User: The target is a bacterial nucleotidyltransferase.

Target sequence: MNPKKRDNFLKALDSLEEAIALPIENQRDIAGIIKNFEFVYELGWKFLKAYLEDQGMESGSPKDVLTKAFQSKIINDEKIWLEIIQARNLSVHTYDRELAEKLVSNIKNDYMNSFRELKNIH

Starting antibody Fv, numbered sequentially along each chain: VH: QVQLQQSGAELVKPGASVKISCKASGYTFTNYYINWVKQRPGKGLEWIGQIDLGDGDTNYNGKFKGKATLTADKSSSTAYMQFSSLTSEDSAVYFCARSRYFNDAFFDYWGQGTTLTVSS VL: DIQMTQTTSSLSASLGDRVSISCRASQDILDAVNWYQQKPDGTVKLLIHYATYLHSGVPSRFSGSGFGTDYSLTITNLEQEDIATYFCQQSDDYPYTFGAGTKLEIK

Predicted starting complex, target first:
């Protein structure tokens, strides 16, 4: 597997880790976290896709990649990843502050560990 | 203004190859996919695949794997679709269309279409 | 592949009318449906994305609705410029697929 995909994901994850570690004081902080989340998601599924293809598996959509990753025990919780997909799909419409704050809370509290699990893939 | 400008109409013989271009302007195209869509009269619309203009990654409709090849040139902000071994069934209008990096892909800007005619 | 079915291939209506165009998916697509307008000159533009979200610059007389497998595009107060073919498209899974289109004519 080309290590560039893993490196790109890890850089994006590092940026998200830094963003959520700081106090959230304004709408710009919220928007920054959501933007980082979108990149971590995109680069994460591309990394998984590349890994599965290197293992000789056919891969398709993000949902198909996640299902195969779960079946192969690469990720531990398919349910949380399906929630991440839905959150990502809705993030492009997040102009409502209440929805944006809820998304940020879910990222910090529920989704980060799932992204961190991908670090174990080499 | 976001704009996708496609290359002109093509008239080719069966068995030939053709390369259709889609030049993007008015945005930073490296954070977007370019999607390709086939439209035959009376057959509706078919998604061929997409290319990530930032890293060159492709995703294909399995129906078009081995038939279409998607590439991009970052320096000219241009996406390409190349067909090989053309038949009359490949005669269609081909659109390029932009989408963001996200899973729920909606195509917010479309090129004007390129008519391909495969005729003996 | 997920099939998108638009059972109405053509529709005739009067200026000022309200029309609805239906689209059915072969499985639950979790609101991952988009609507496009193709004018007679062949130009295509996005109207609605993710079932209900109006795309920037699209008149508010266009709206989307539905859930699960059943989705609709509604056009109120029909205008002459609405003469077009309307397509639904799912983006829930690859390959992305389109309905066959509904051609709208103003009588």
């Amino acid at each position: 597997m080309n290590p560039k995909k893993r490196d790109n994901f890890l850089k994006a994850l590092d940026s998200l880790e830094e963003a959520i570690a700081l106090p959230i004081e304004n709408q710009r902080d919220i928007a920054g976290i959501i933007k980082n989340f979108e990149f971590v998601y995109e680069l994460g599924w591309k990394f998984l896709k590349a890994y599965l293809e290197d293992q000789g598996m056919e891969s398709g959509s993000p949902k198909d990649v996640l299902t195969k990753a779960f079946q192969s025990k690469i990720i531990n919780d398919e349910k949380i990843w399906l929630e991440i997909i839905q959150a990502r799909n809705l993030s492009v419409h997040t102009y409502d502050r209440e929805l944006a704050e809820k998304l940020v809370s879910n990222i910090k509290n529920d989704y980060m560990n799932s992204f961190r699990e991908l670090k174990n893939i080499h | 203004q976001v704009q996708l400008q496609q290359s002109g109409a093509e008239l080719v013989k069966p068995g030939a190859s053709v390369k259709i271009s889609c030049k993007a302007s008015g945005y930073t195209f490296t954070n977007y996919y370019i999607n390709w869509v086939k439209q035959r009269p009376g057959k509706g619309l078919e998604w061929i695949g997409q290319i990530d203009l930032g890293d060159g990654d492709t995703n294909y409709n399995g129906k078009f794997k081995g038939k279409a090849t998607l590439t991009a040139d970052k320096s000219s902000s241009t996406a390409y679709m190349q067909f090989s071994s053309l038949t009359s069934e490949d005669s269609a209008v081909y659109f390029c269309a932009r989408s963001r990096y996200f899973n729920d892909a909606f195509f917010d800007y479309w090129g004007q279409g390129t008519t391909l005619t495969v005729s003996s | 592949d997920i099939q998108m079915t638009q059972t109405t291939s053509s529709l005739s209506a009067s200026l000022g009318d309200r029309v609805s165009i239906s689209c059915r998916a072969s499985q639950d697509i979790l609101d991952a449906v988009n609507w496009y307008q193709q004018k007679p000159d062949g130009t295509v533009k996005l109207l609605i994305h993710y079932a209900t979200y109006l795309h920037s610059g699209v008149p508010s007389r266009f709206s989307g609705s539905g859930f699960g497998t059943d989705y609709s595009l509604t056009i109120t107060n029909l205008e002459q410029e609405d003469i077009a073919t309307y397509f639904c498209q799912q983006s829930d899974d690859y390959p992305y697929t389109f309905g066959a289109g509904t051609k709208l004519e103003i009588k």

All structures and binding effects here are computed, not measured.

What happens with heavy-chain Y33→I and light-chain Y94→K?

Reply: Computed binding goes down sharply. In the starting design, heavy-chain Y33 hydrogen-bonds to target E42, and light-chain Y94 rests against target G60 and S61. Isoleucine cannot make that bond, and lysine replaces a ring with a flexible, charged chain. The mutant has no reliable pose, so either change could be responsible.

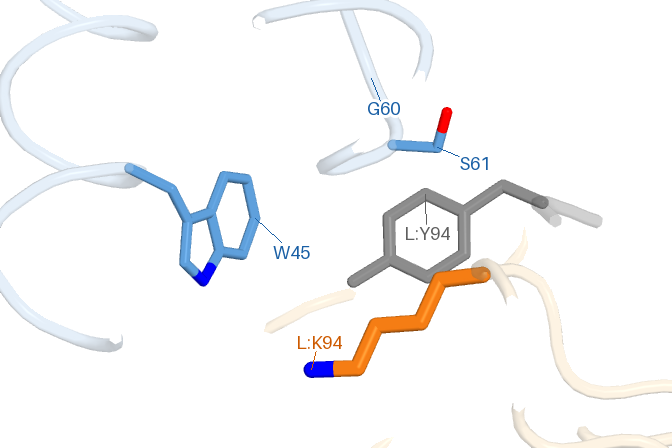
Light-chain Y94→K near target W45, G60 and S61, with the old side chain gray, the new one orange and target residues blue. Each close-up shows one of several predicted models, with close polar atoms joined by dashes; the text counts only contacts that most of the models share.

User: What about heavy-chain F102→Y with N103→W?

Reply: The calculation strongly disfavors this pair. In CDR-H3, heavy-chain F102 originally lies against target E38 and R88, with a backbone hydrogen bond to R88, while heavy-chain N103 meets target Y41. The larger replacements may crowd this site, but the mutant cannot be placed well enough to tell.

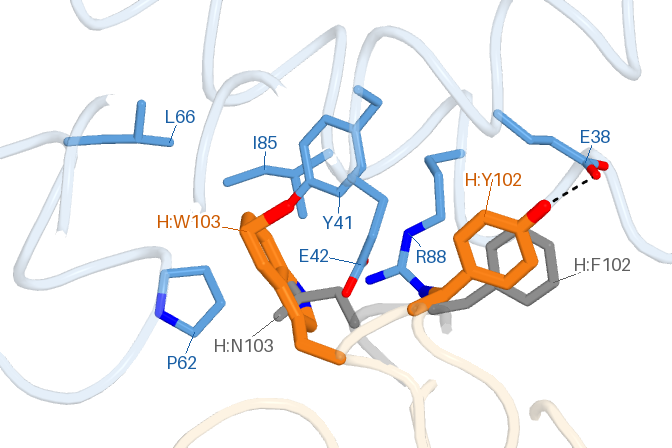
Heavy-chain F102→Y and N103→W among target residues including E38, Y41 and R88.

User: And heavy-chain D55→I together with light-chain Y53→L and D92→Y?

Reply: Computed binding drops steeply. Two salt bridges become impossible: heavy-chain D55 to target K46, and light-chain D92 to target K63. The light-chain Y53 ring that touches target H93 is also gone. Lost charge pairing is a plausible cause, though the new contacts are uncertain.

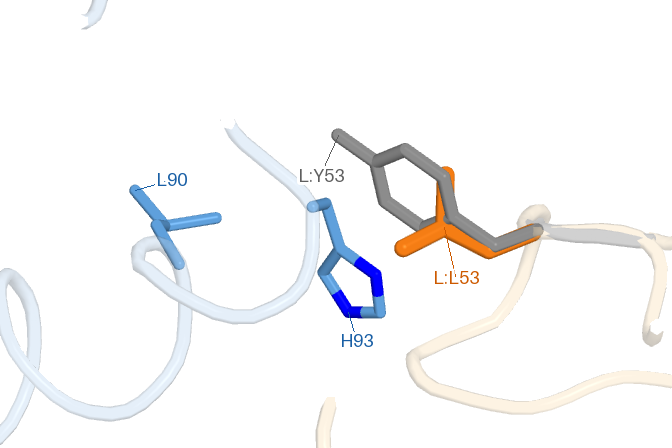
Light-chain Y53→L overlaid on the earlier pose, beside target L90 and H93.

User: How does heavy-chain D52→T with D104→L fare?

Reply: It is disfavored by the calculation. Heavy-chain L104 sits against target N89 as the aspartate does, but heavy-chain T52 gives up the salt bridge to target K46. The bridge from heavy-chain D55 to that lysine disappears too. New hydrogen bonds, from heavy-chain Y33 to target K46 and light-chain Y50 to target Q86, apparently do not compensate.

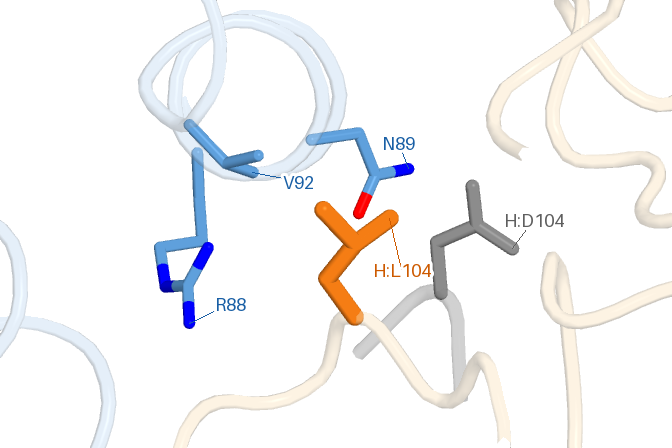
Heavy-chain D104→L with target R88, N89 and V92.

User: What do light-chain Y53→D and D93→V do?

Reply: They bring computed binding down. Light-chain D53 stays against target H93 and adds a hydrogen bond to it. However, light-chain V93 cannot keep the aspartate's hydrogen bond to target S61 and only grazes the surface. Heavy-chain N59 also loses its bond to target K49, so the losses may outweigh the gain.

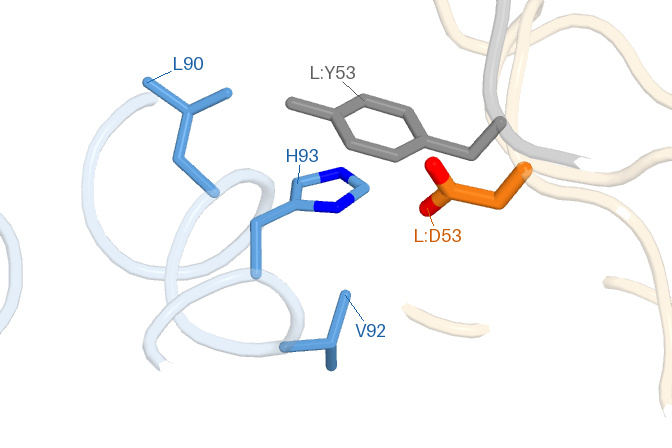
Light-chain Y53→D beside target L90, V92 and H93.

User: Suppose heavy-chain D52→E and D104→A are combined with light-chain D92→F?

Reply: Computed binding goes far down. The original aspartates meet target K46, N89 and K63, respectively. Glutamate keeps the charge but reaches farther, alanine offers less surface, and phenylalanine cannot form a salt bridge. No dependable pose emerges to suggest which matters most.

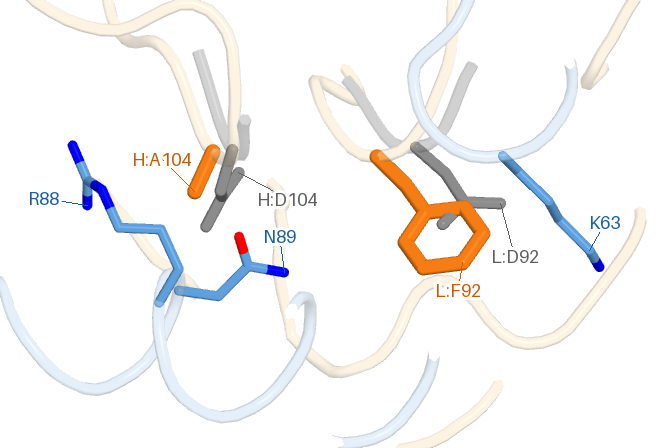
Heavy-chain D104→A and light-chain D92→F with target K63, R88 and N89.

User: What about heavy-chain Y33→S, N59→W and Y101→A?

Reply: Computed binding is about unchanged, and the starting design remains the current lead. Heavy-chain S33 loses the hydrogen bond to target E42, and heavy-chain A101 gives up most of the tyrosine's packing on target F39 and E42. Heavy-chain W59 leans against target K49 instead of hydrogen-bonding to it, while heavy-chain F102 gains contact with target W45 and K46. The new aromatic packing may offset the losses.

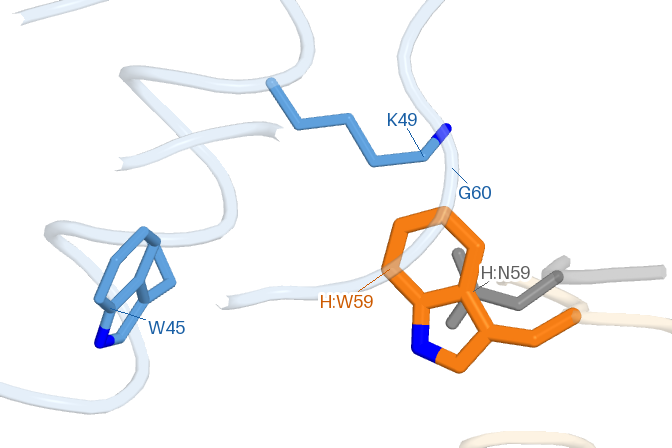
Heavy-chain N59→W near target W45, K49 and G60.

User: And light-chain Y50→N with D92→W?

Reply: The calculation disfavors this mutant. Light-chain Y50 spans target N89, L90 and H93, whereas the smaller asparagine meets target V92. Light-chain W92 contacts target N89 in place of the salt bridge to K63, and heavy-chain N59 loses its bond to target K49. Every mutant with an aromatic at light-chain position 92 has fared poorly, suggesting that the charge matters, though each carries other substitutions.

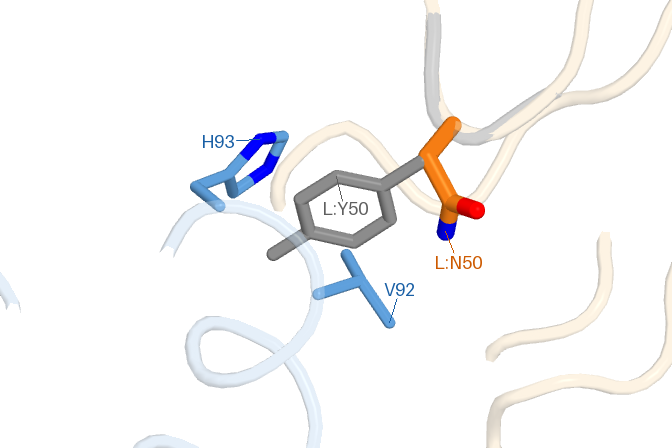
Light-chain Y50→N near target V92 and H93, with the old binder overlaid on the new pose.

User: What follows from heavy-chain N103→D and light-chain Y53→D?

Reply: A large fall in computed binding. The original residues lie against target Y41 and H93, respectively. Burying a carboxylate without a positive partner is generally costly, but with no trustworthy pose, that explanation is tentative.

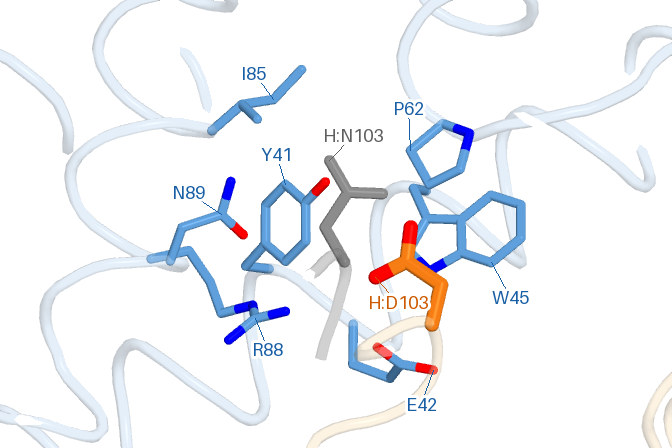
Heavy-chain N103→D overlaid on the earlier pose, among target residues including Y41, E42 and R88.

User: How about heavy-chain A105→T and light-chain L30→Y?

Reply: Computed binding goes up, and this mutant becomes the current lead. Light-chain Y30 settles against target Q86, which leucine only brushes. Heavy-chain T105 lightly touches target R88 and N89, where alanine has no steady contact. Heavy-chain N103 gains a hydrogen bond to the backbone of target R88. These gains seem to outweigh heavy-chain D55 losing its bridge to target K46 and heavy-chain Y101 leaving target F39.

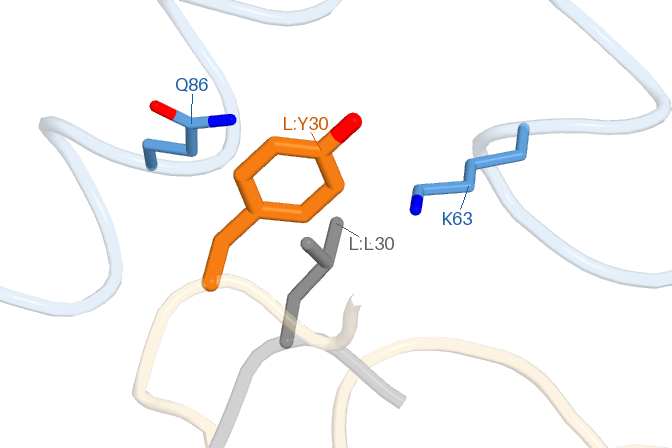
Light-chain L30→Y with target K63 and Q86.

User: On that lead, what do heavy-chain T58→F and light-chain Y50→G do?

Reply: They leave computed binding roughly level, so neither is kept. Heavy-chain F58 loses threonine's faint contact with target K49. Light-chain G50 gives up packing on target L90 and N89 and merely skims H93. Gains elsewhere may compensate: heavy-chain F102 makes a backbone hydrogen bond to target R88, heavy-chain T105 settles on target N89, and light-chain Y94 reaches target W45.

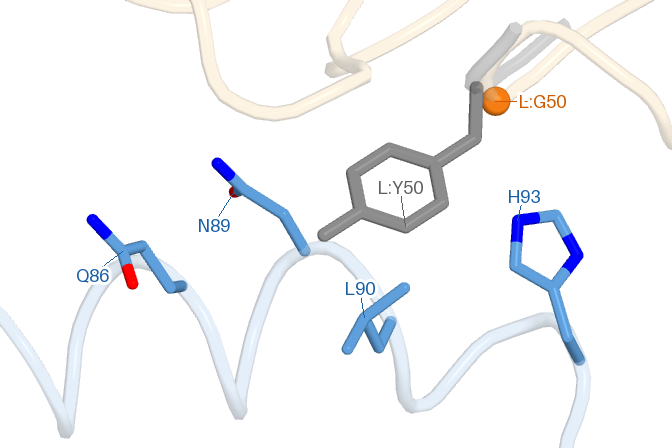
Light-chain Y50→G near target Q86, N89, L90 and H93.

User: And heavy-chain F102→Y with light-chain Y53→H?

Reply: This pair is heavily disfavored by the calculation. Heavy-chain Y102 keeps contact with target F39 and E42 but loses E38, and neighboring heavy-chain N103 loses both its packing and its hydrogen bond with target R88. Light-chain H53 retains target H93 and adds Y95. The extra hydroxyl may disturb CDR-H3, which fits both mutants containing heavy-chain F102→Y, although neither isolates it.

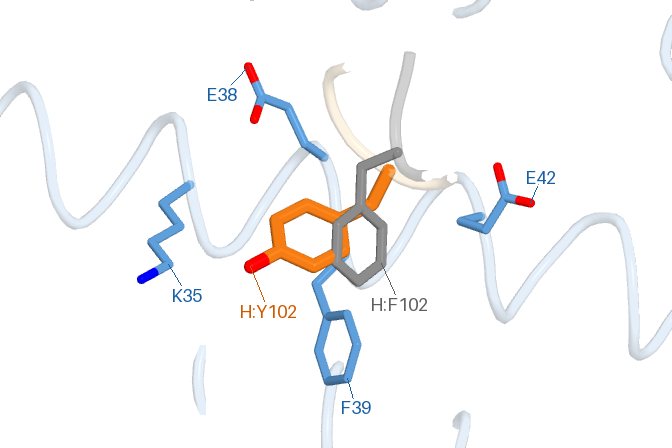
Heavy-chain F102→Y beside target K35, E38, F39 and E42.

User: What happens with heavy-chain Y101→R and light-chain Y94→W?

Reply: The calculation favors them, and both join the current lead. Light-chain Y94 covers target S61 and P62 in the preceding lead, and the broader tryptophan extends this to target W45 and G60. Heavy-chain R101 loses the tyrosine's packing on target E42 and hydrogen bond to K46. Heavy-chain D55 regains its bridge to that lysine, though heavy-chain D52 approaches the like-charged target E42. The wider ring plausibly drives the gain, but its effect cannot be separated from the arginine's.

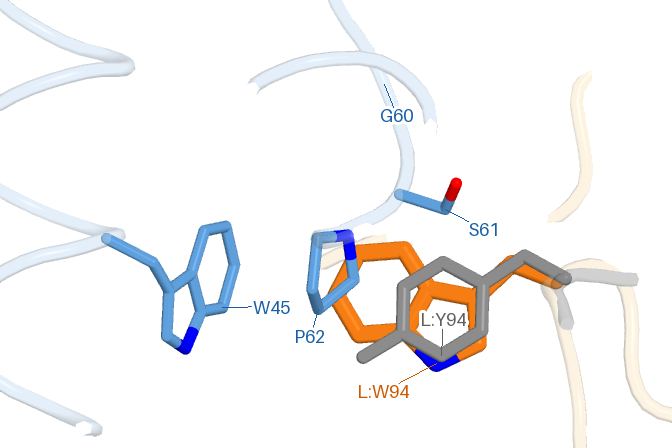
Light-chain Y94→W with target W45, G60, S61 and P62.

User: What about heavy-chain D104→P with light-chain A32→V and V33→L?

Reply: Computed binding goes up, so all three are carried forward. Light-chain V32 reaches target N89, where alanine makes no steady contact. Light-chain position 33 has no stable target contact before or after. Heavy-chain position 104 goes from grazing target R88 to grazing R88 and E42, and heavy-chain R101 now lies near the like-charged target K46. The contacts explain only part of the result; proline may also stiffen CDR-H3 or help by removing an acid near target E42.

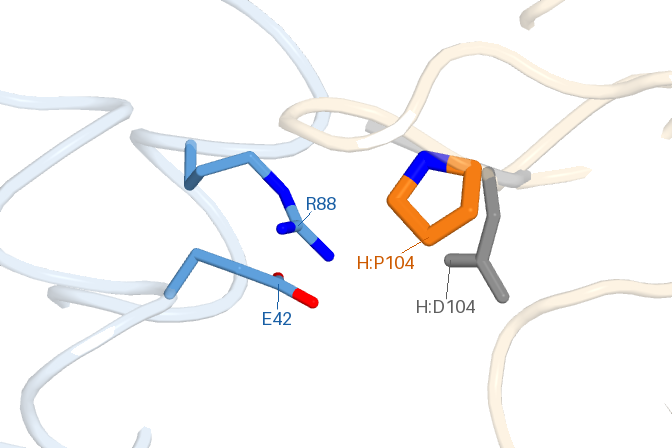
Heavy-chain D104→P near target E42 and R88.

User: Which design is best overall?

Reply: The current lead, whose computed binding is far above the start and whose interface is confidently predicted. It carries heavy-chain Y101→R, D104→P and A105→T, and light-chain L30→Y, A32→V, V33→L and Y94→W.

Its sequence is: VH: QVQLQQSGAELVKPGASVKISCKASGYTFTNYYINWVKQRPGKGLEWIGQIDLGDGDTNYNGKFKGKATLTADKSSSTAYMQFSSLTSEDSAVYFCARSRRFNPTFFDYWGQGTTLTVSS VL: DIQMTQTTSSLSASLGDRVSISCRASQDIYDVLNWYQQKPDGTVKLLIHYATYLHSGVPSRFSGSGFGTDYSLTITNLEQEDIATYFCQQSDDWPYTFGAGTKLEIK

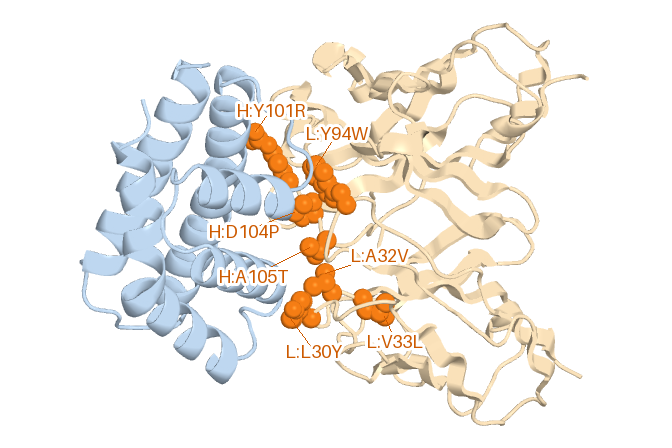
The whole final complex, with the target pale blue, the binder pale orange and side chains that differ from the start as orange spheres.

User: What does this target want from a binder?

Reply: The predictions favor acids facing its lysines: heavy-chain D52 and D55 at target K46, heavy-chain D57 at target K5, and light-chain D92 at target K63. Hydrogen bonds supplement these, from heavy-chain Y33 to target E42 and K46, heavy-chain N103 to the target R88 backbone, and light-chain D93 to target S61.

They also favor well-fitted rings: heavy-chain F102 on target E38, F39 and E42, light-chain W94 across target W45 and G60 to P62, light-chain Y30 on target Q86, and light-chain Y53 on target H93. Compact side chains, heavy-chain T105 and light-chain V32, suit target N89.

Mutants that replace heavy-chain D52, D55, F102 or N103, or light-chain Y53, D92 or D93, are all disfavored, even with conservative substitutions, so the predictions argue for preserving these. Heavy-chain Y33 and Y101 and light-chain Y50 appear more replaceable. Because every mutant combines substitutions, these preferences at single positions remain inferences.